Editing a minibinder against a peptidase A2 domain-containing protein from Bacillota

Target sequence: MKVEYRDELLFTTIEIVYKGEKKKINNIVIDTGASQTLLSQECVDDIGIKVGADDELVVSYGIGGKEHAFSKKVEEINIGTYKIKDCKLDFTSFQYEDINGLLGLDILVNGGYIVDLKDFQLYQKEL

Starting binder, the first lead: MIRLRERIGMSDLDPELIEVRLEVLEYISDEMPSEEDVIRYAEEILERIDDEVSEEEIELLLFLLRQAYRLAERRRRRRR

Computed backbone of the complex, before any changes:
């Protein structure tokens, strides 16, 4: 799948499916320093993803300090042809500019992804 | 790297914080405030509660209120 190198960051696009609605989310940073994927709530509220009574609140502690998110089960997240069904994803607000999320090791490792920095591609390792 | 992560269910928040959230949600709906006004109003109500509530739960409440404000603001702008 396509990777865009700009502003000293690697960007890609993913897809979320929630209650039968599909949404592509661009400006996702490939972040091997992130243990968990984290997505913009603002990018998905139009398909009905918002905090609800059955959700969990998440507090994460890292070098940059404390972060808050809500964790919600969605039908699907698609990273190219790799589909993850019935998964919990973390959502928060990103206050700045054109970053809509971080694609973390939870997905990159489990999917066996290769980040090709020569040709700027993201793909799963062939079995 | 594994980060320390803590989880709390929405329904497991202190009952007084759940009530504060509901009151502030009504304020957002009724008054069209600024985000700063939402946080200030919530903090004023929090000063009146008797329960000793952890700083973590207060921060989670404020997070929820910022999210609710931003949703309301986007909906207001799209309809106007």
């Amino acid at each position: 799948m396509k990777v865009e190198y700009r502003d000293e960051l690697l960007f890609t696009t993913i897809e979320i499916v929630y209650k039968g609605e599909k949404k592509k989310i661009n400006n996702i940073v490939i972040d091997t320093g992130a243990s968990q994927t984290l997505l913009s709530q603002e990018c998905v509220d139009d398909i009905g993803i918002k905090v609800g009574a059955d959700d969990e609140l998440v507090v994460s502690y890292g070098i940059g300090g404390k972060e808050h998110a809500f964790s919600k089960k969605v039908e699907e997240i698609n990273i190219g042809t790799y589909k993850i069904k019935d998964c919990k994803l973390d959502f928060t607000s990103f206050q700045y500019e054109d970053i809509n999320g971080l694609l973390g090791l939870d997905i990159l490792v489990n999917g066996g992804y290769i980040v090709d920095l020569k040709d700027f591609q993201l793909y799963q390792k062939e079995l | 790297m594994i980060r320390l992560r803590e989880r709390i269910g929405m329904s497991d928040l202190d009952p007084e914080l759940i009530e504060v959230r509901l009151e502030v949600l009504e304020y957002i709906s009724d008054e069209m405030p600024s985000e700063e006004d939402v946080i200030r109003y919530a903090e004023e109500i929090l000063e009146r509660i008797d329960d000793e509530v952890s700083e973590e739960e207060i921060e989670l409440l404020l997070f929820l209120l910022r999210q609710a404000y931003r949703l309301a603001e986007r909906r207001r702008r799209r309809r106007r």

All structures and binding outcomes here are computed predictions, not measurements.

Round 1. Q: In what direction, if any, do binder edits Arg5Tyr and Arg70Thr move predicted binding? A: It stays about level. On the binder's strand, Tyr5 gives up a salt bridge to target Asp90 and hydrogen-bonds to Ser35 instead of Gln36. On helix 3, position 70 moves from target Ser93 to Glu42. The exchanges may offset each other, and the starting design remains the current lead.

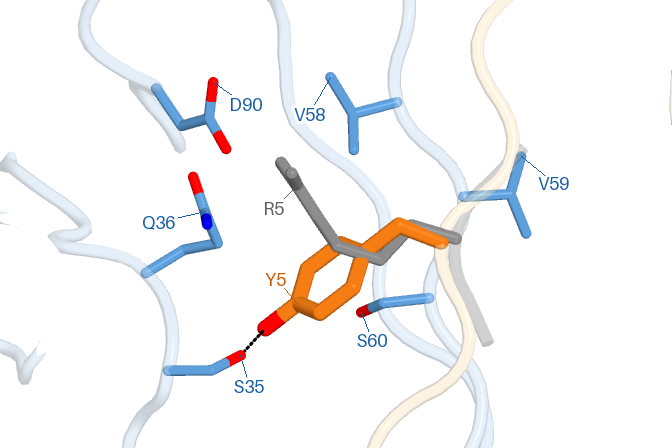
Arg5Tyr near target Ser35, Gln36 and Asp90, with the old side chain gray, the new one orange and target residues blue. Only one of the repeated predictions is pictured each time, with dashes for its possible hydrogen bonds; only those that persist from model to model count as bonds in the text.

Round 2. Q: True or false: Glu6Gln, Arg21Tyr, Glu56Leu and Leu71Val change predicted binding very little. A: True. Gln6 keeps its backbone pairing with target Val59 and gains a hydrogen bond to Tyr61, while Leu56 trades its bond to that tyrosine for contact with Val59. Tyr21 remains peripheral, and the shorter Val71 keeps only target Asp45. None is retained.

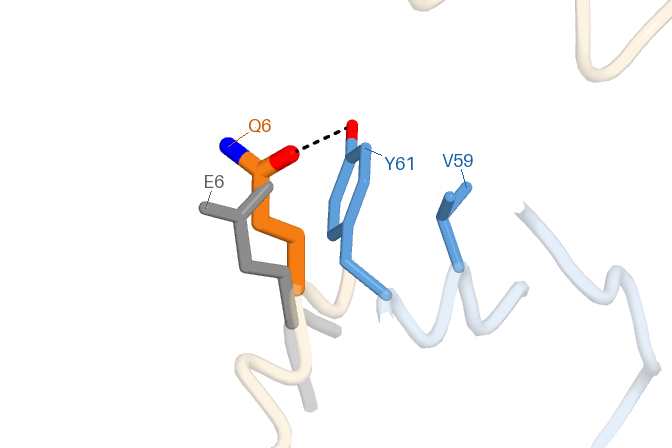
Glu6Gln beside target Val59 and Tyr61.

Round 3. Q: Are Arg3Leu and Leu64Tyr likely to harm binding? A: Yes, severely, and no reliable complex is predicted. In the current lead, Arg3 only grazes the target, whereas Leu64 on helix 3 rests against target Val51 and Leu57. A bulky, polar tyrosine may fit that hydrophobic patch poorly.

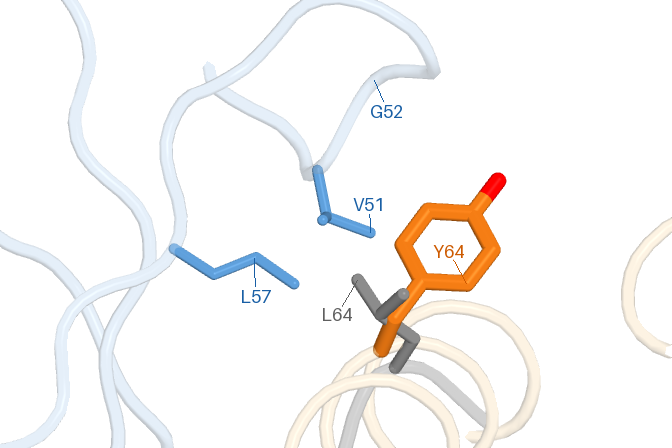
Leu64Tyr beside target Val51, Gly52 and Leu57.

Round 4. Q: Does the variant with Met10Lys, Glu59Arg, Phe63Ile and Leu64Pro retain less predicted affinity than the current lead? A: Yes, far less, with no dependable placement. Lys10 brings charge to target Val51 and Leu57, Arg59 replaces the acidic partner of target Lys66, Ile63 removes an aromatic ring, and proline can break helix 3. Any could be responsible.

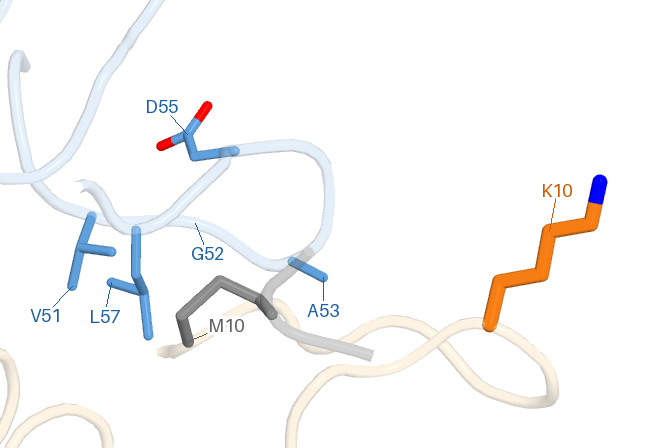
Met10Lys, overlaid on the earlier pose, near target Val51, Ala53 and Leu57.

Round 5. Q: Which way, if any, do Glu6Leu and Phe63Leu move predicted binding? A: Sharply downward, leaving the binder's position uncertain. Glu6 pairs with target Val59 through its backbone, which leucine could also do. Suspicion therefore leans toward losing the Phe63 ring, which covers target His68, Ala69 and Phe70.

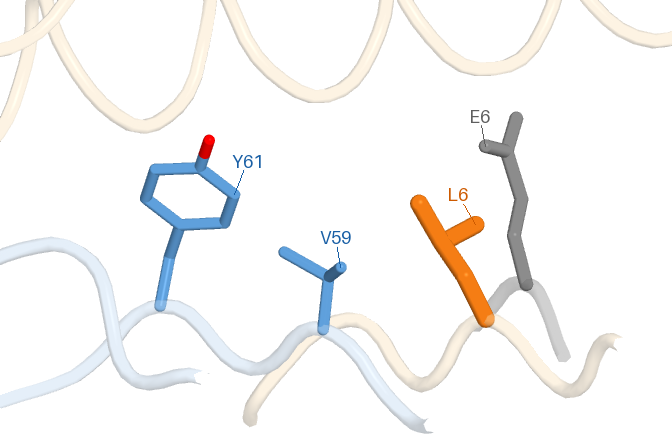
Glu6Leu beside target Val59 and Tyr61.

Round 6. Q: True or false: Leu13Tyr and Phe63Trp leave predicted binding much the same. A: False; it deteriorates greatly, and no convincing complex forms. Both edits enlarge interface residues: loop residue Leu13 against target Leu57, and Phe63 against target His68 to Phe70. Crowding at either site is plausible.

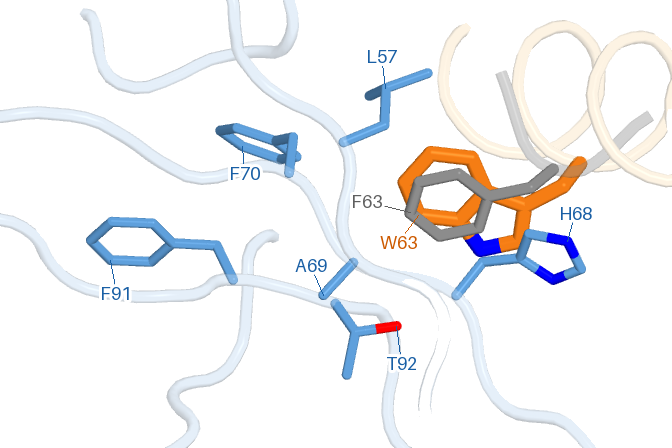
Phe63Trp near target His68, Ala69, Phe70 and Thr92.

Round 7. Q: Are Arg7Asp and Arg74Tyr likely to be harmful? A: Yes, predicted binding is far weaker, with no trustworthy pose. In the current lead, strand residue Arg7 forms a salt bridge with target Glu56, and Arg74 on helix 3 forms one with target Asp45. Both positive charges go, and Asp7 may repel the glutamate.

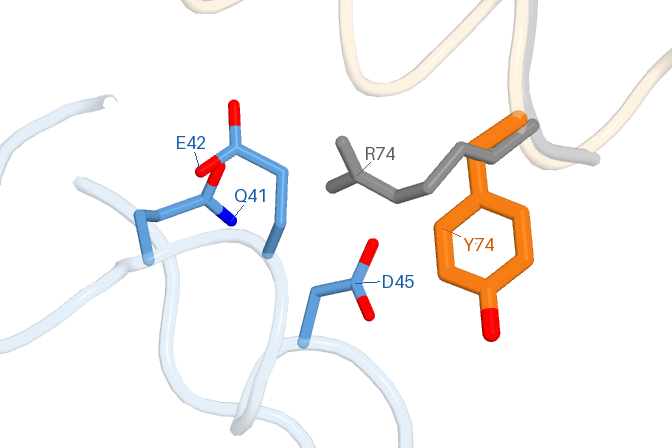
Arg74Tyr, overlaid on the earlier pose, near target Gln41, Glu42 and Asp45.

Round 8. Q: Does the variant with Glu6Lys, Leu60Lys, Phe63Ile and Leu64Lys retain less predicted affinity? A: Yes, much less, and its placement is unresolved. Binder Leu60 and Leu64 cover target Val51, Leu57 and Val59, where burying lysines is probably costly. The charge reversal at 6 and the lost ring at 63 may contribute.

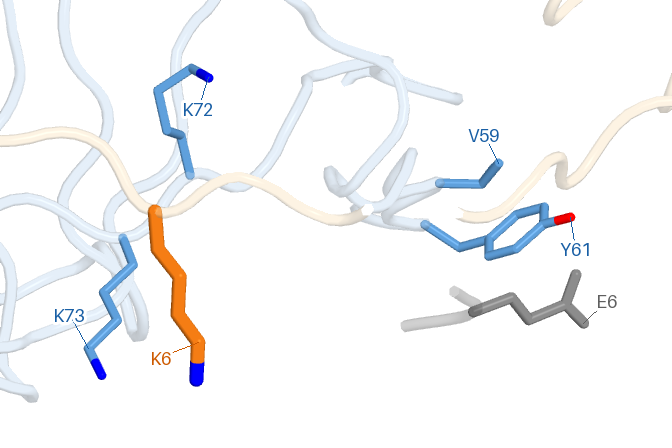
Glu6Lys, overlaid on the earlier pose, near target Val59, Tyr61, Lys72 and Lys73.

Round 9. Q: In what direction, if any, do Met10Phe and Leu71Val move predicted binding? A: Upward. In the loop after the strand, Phe10 keeps the backbone bond to target Asp55 and lies against Val51, Gly52 and Leu57, a surface that plausibly suits a flat ring. Val71 leaves target Gln41 and Lys50, touching Glu42 and Asp45. Valine also appears in the neutral round 2, which hints at Phe10 without isolating it. Both edits enter the current lead.

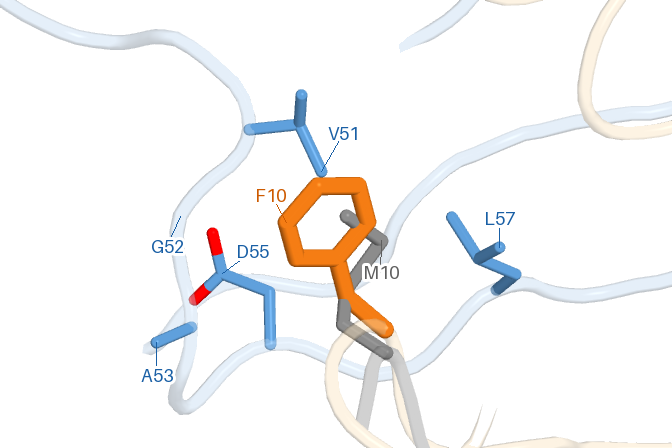
Met10Phe near target Val51, Gly52, Asp55 and Leu57.

Round 10. Q: True or false: Arg7Ser and Leu60Phe change predicted binding very little. A: False; it improves. Phe60 keeps leucine's contacts with target Leu57, Val59 and His68 and also reaches Val58, perhaps filling the space better. Ser7 still touches target Glu56 and Val58, so the lost salt bridge appears dispensable here. Both edits carry forward.

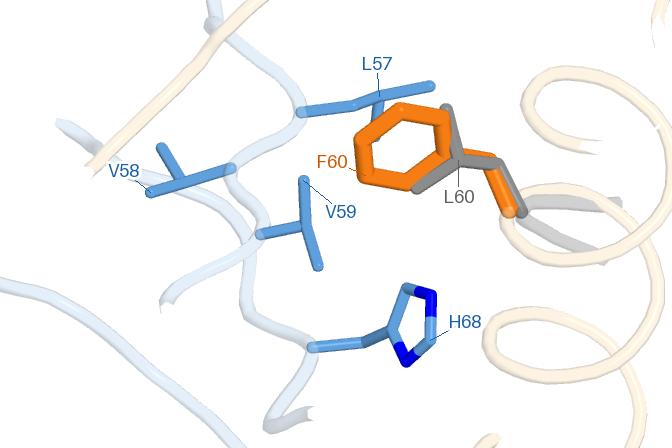
Leu60Phe near target Leu57, Val58, Val59 and His68.

Round 11. Q: Are Met1Trp, Phe10Ile, Phe60Asn and Leu64Ile likely to harm binding? A: Yes, the predicted loss is large. Ile10 loses target Val51, Gly52 and Leu57, and Ile64 also loses Val51. Polar Asn60 hydrogen-bonds to target His68 but leaves Val58 and Val59. Terminal Trp1 gains contact with target Gly33 and Ile63, apparently too little to offset the thinner hydrophobic core.

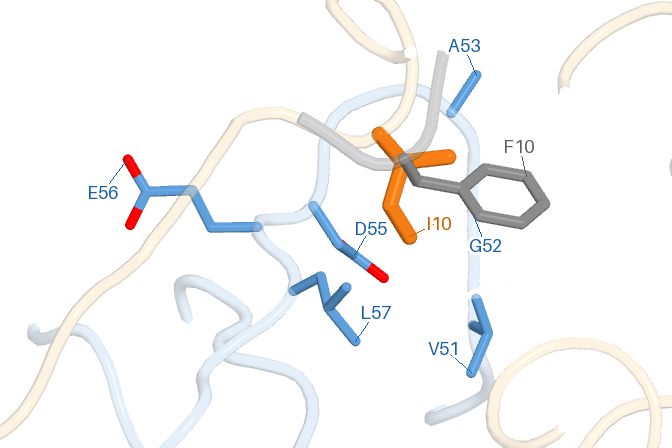
Phe10Ile near target Val51, Ala53, Asp55 and Leu57.

Round 12. Q: Does the variant with Leu4Glu, Phe10Leu, Phe60Leu and Phe63Met retain less predicted affinity? A: Yes, far less. Glu4 preserves backbone pairing with target Tyr61, but Leu10 loses target Leu57, Leu60 loses Val58 and Met63 loses Thr92. These replacements for phenylalanine remain hydrophobic, suggesting that size and shape matter too.

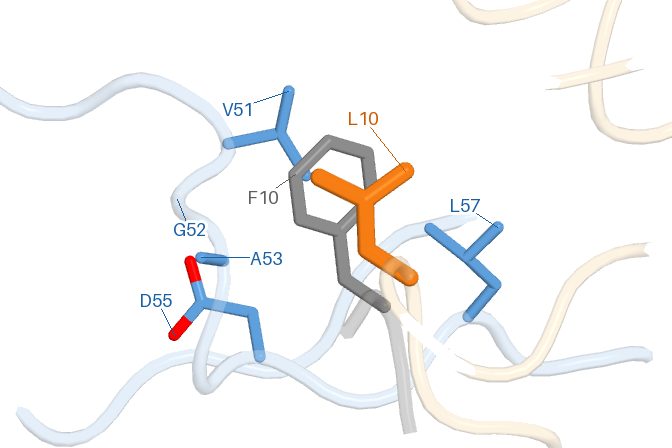
Phe10Leu near target Val51, Gly52, Ala53 and Leu57.

Round 13. Q: Which way, if any, do Ser7Trp and Phe10Lys move predicted binding? A: Steeply downward, with no credible docking. Tryptophan may crowd target Glu56 and Val58, while lysine replaces the ring on target Val51 and Leu57 with a charged chain, echoing round 4.

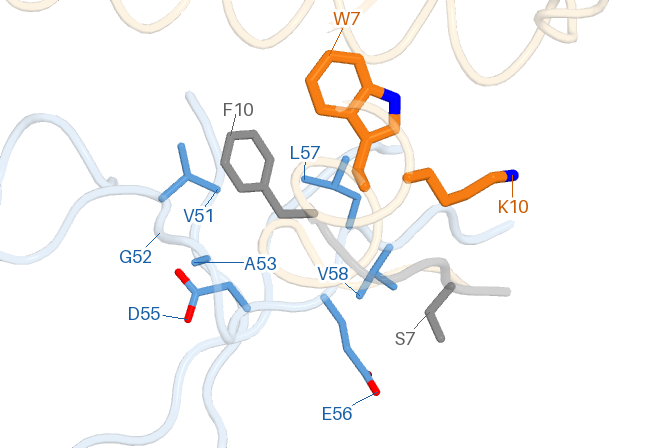
Ser7Trp and Phe10Lys, overlaid on the earlier pose, near target Val51, Glu56, Leu57 and Val58.

Round 14. Q: True or false: Leu13Met, Glu59Asp, Phe60Thr and Arg75Tyr barely alter predicted binding. A: False; it falls heavily, and the pose is uncertain. Small Thr60 probably cannot cover target Leu57 to Val59. Tyr75 removes a salt bridge to target Asp45, the shorter Asp59 may miss target Lys66, and Met13 alters a contact with Leu57.

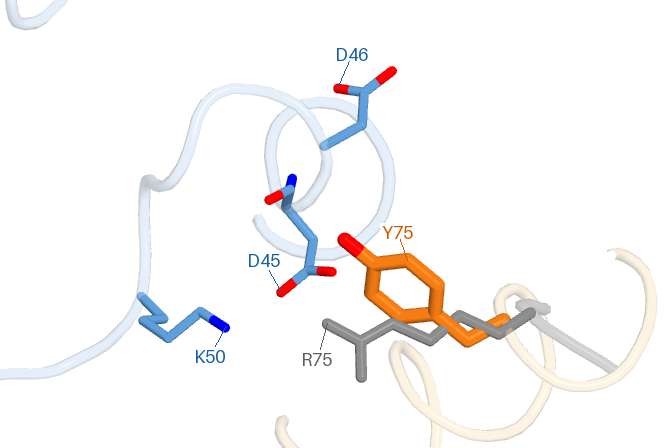
Arg75Tyr, overlaid on the earlier pose, near target Asp45, Asp46 and Lys50.

Round 15. Q: Are Ser11Val and Arg77Lys likely to be harmful? A: Yes, strongly so in the prediction. Lys77 keeps the salt bridge to target Glu97. Ser11 hydrogen-bonds to the backbone of target Ala53, whereas Val11 moves onto Val51, Gly52 and Leu57, and binder Phe10 loses Val51 and Gly52. Valine appears to shift the loop and displace the ring.

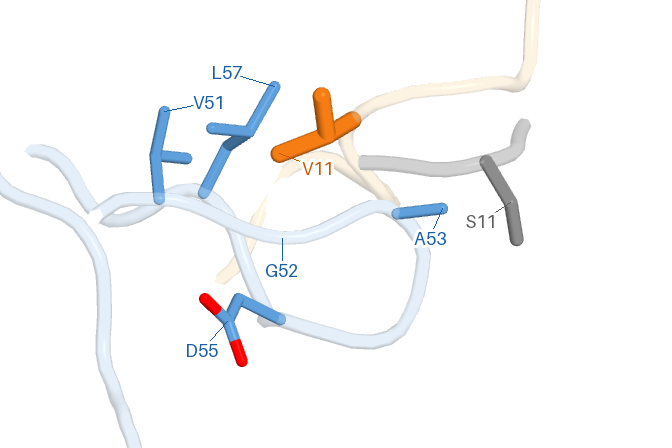
Ser11Val, with the old binder overlaid on the new pose, near target Val51, Gly52, Ala53 and Leu57.

Round 16. Q: Does the variant with Leu13Ala and Arg74Glu retain less predicted affinity? A: Yes, much less, and no reliable complex emerges. Alanine likely falls short of target Leu57, and Glu74 puts a negative charge where arginine rests on target Glu42, inviting repulsion.

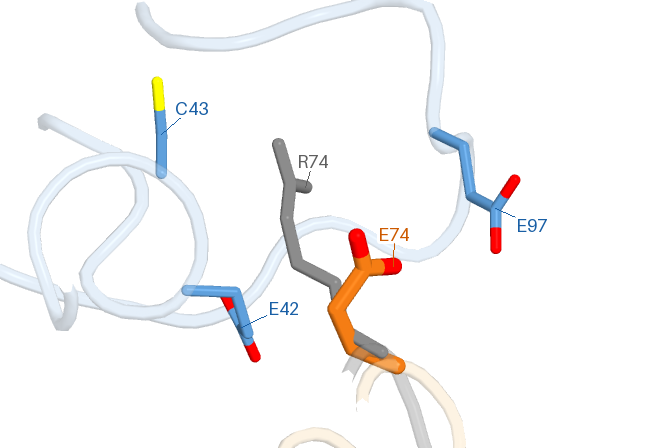
Arg74Glu, overlaid on the earlier pose, near target Glu42, Cys43 and Glu97.

Round 17. Q: In what direction, if any, do Leu4Arg, Gly9Lys, Ser11Lys and Gln67Leu move predicted binding? A: Upward. Lys11 bonds backbone to backbone with target Ala53 and forms a salt bridge with Asp54. On helix 3, Leu67 leaves target Gln41, keeps Phe70 and adds Thr92 and Ser93, plausibly extending the hydrophobic face. Arg4 adds side-chain contact with target Tyr61, while Lys9 only brushes the acidic loop. The edits share the credit and all carry forward.

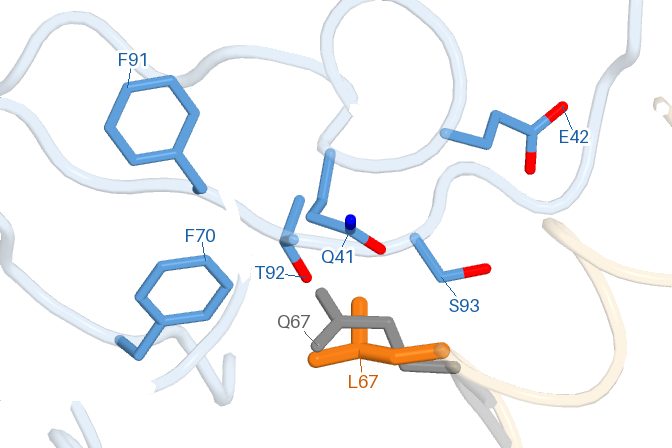
Gln67Leu near target Gln41, Phe70, Thr92 and Ser93.

The round 17 design is the best overall, with a confidently modelled interface and far better predicted binding than the start: MIRRRESIKFKDLDPELIEVRLEVLEYISDEMPSEEDVIRYAEEILERIDDEVSEEEIEFLLFLLRLAYRVAERRRRRRR

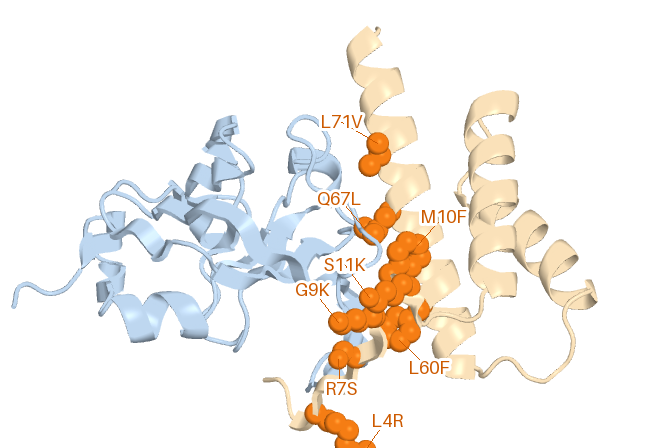
The final complex, with the target pale blue, the binder pale orange and side chains that differ from the start as orange spheres.

Because edits always come in groups, preferences at single positions are inferences. The predictions favor a binder strand whose backbone, at positions 4, 6 and 8, pairs with target Tyr61, Val59 and Leu57. Beside it, they favor a closely fitted hydrophobic core: Phe10 and Leu64 on target Val51 and Leu57, Phe60 on Leu57 to Val59 and His68, and Phe63 and Leu67 around Phe70 and Thr92.

At the rim, they favor complementary charges: binder Arg5 by target Asp90, Lys11 by Asp54, Glu59 by Lys66, and arginines at 70, 74, 75 and 77 along Glu42, Asp45 and Glu97. They disfavor charged or small polar residues in the core, proline in helix 3, replacing Leu13, Phe63 or Leu64, valine at 11, and acidic residues at 7 or 74.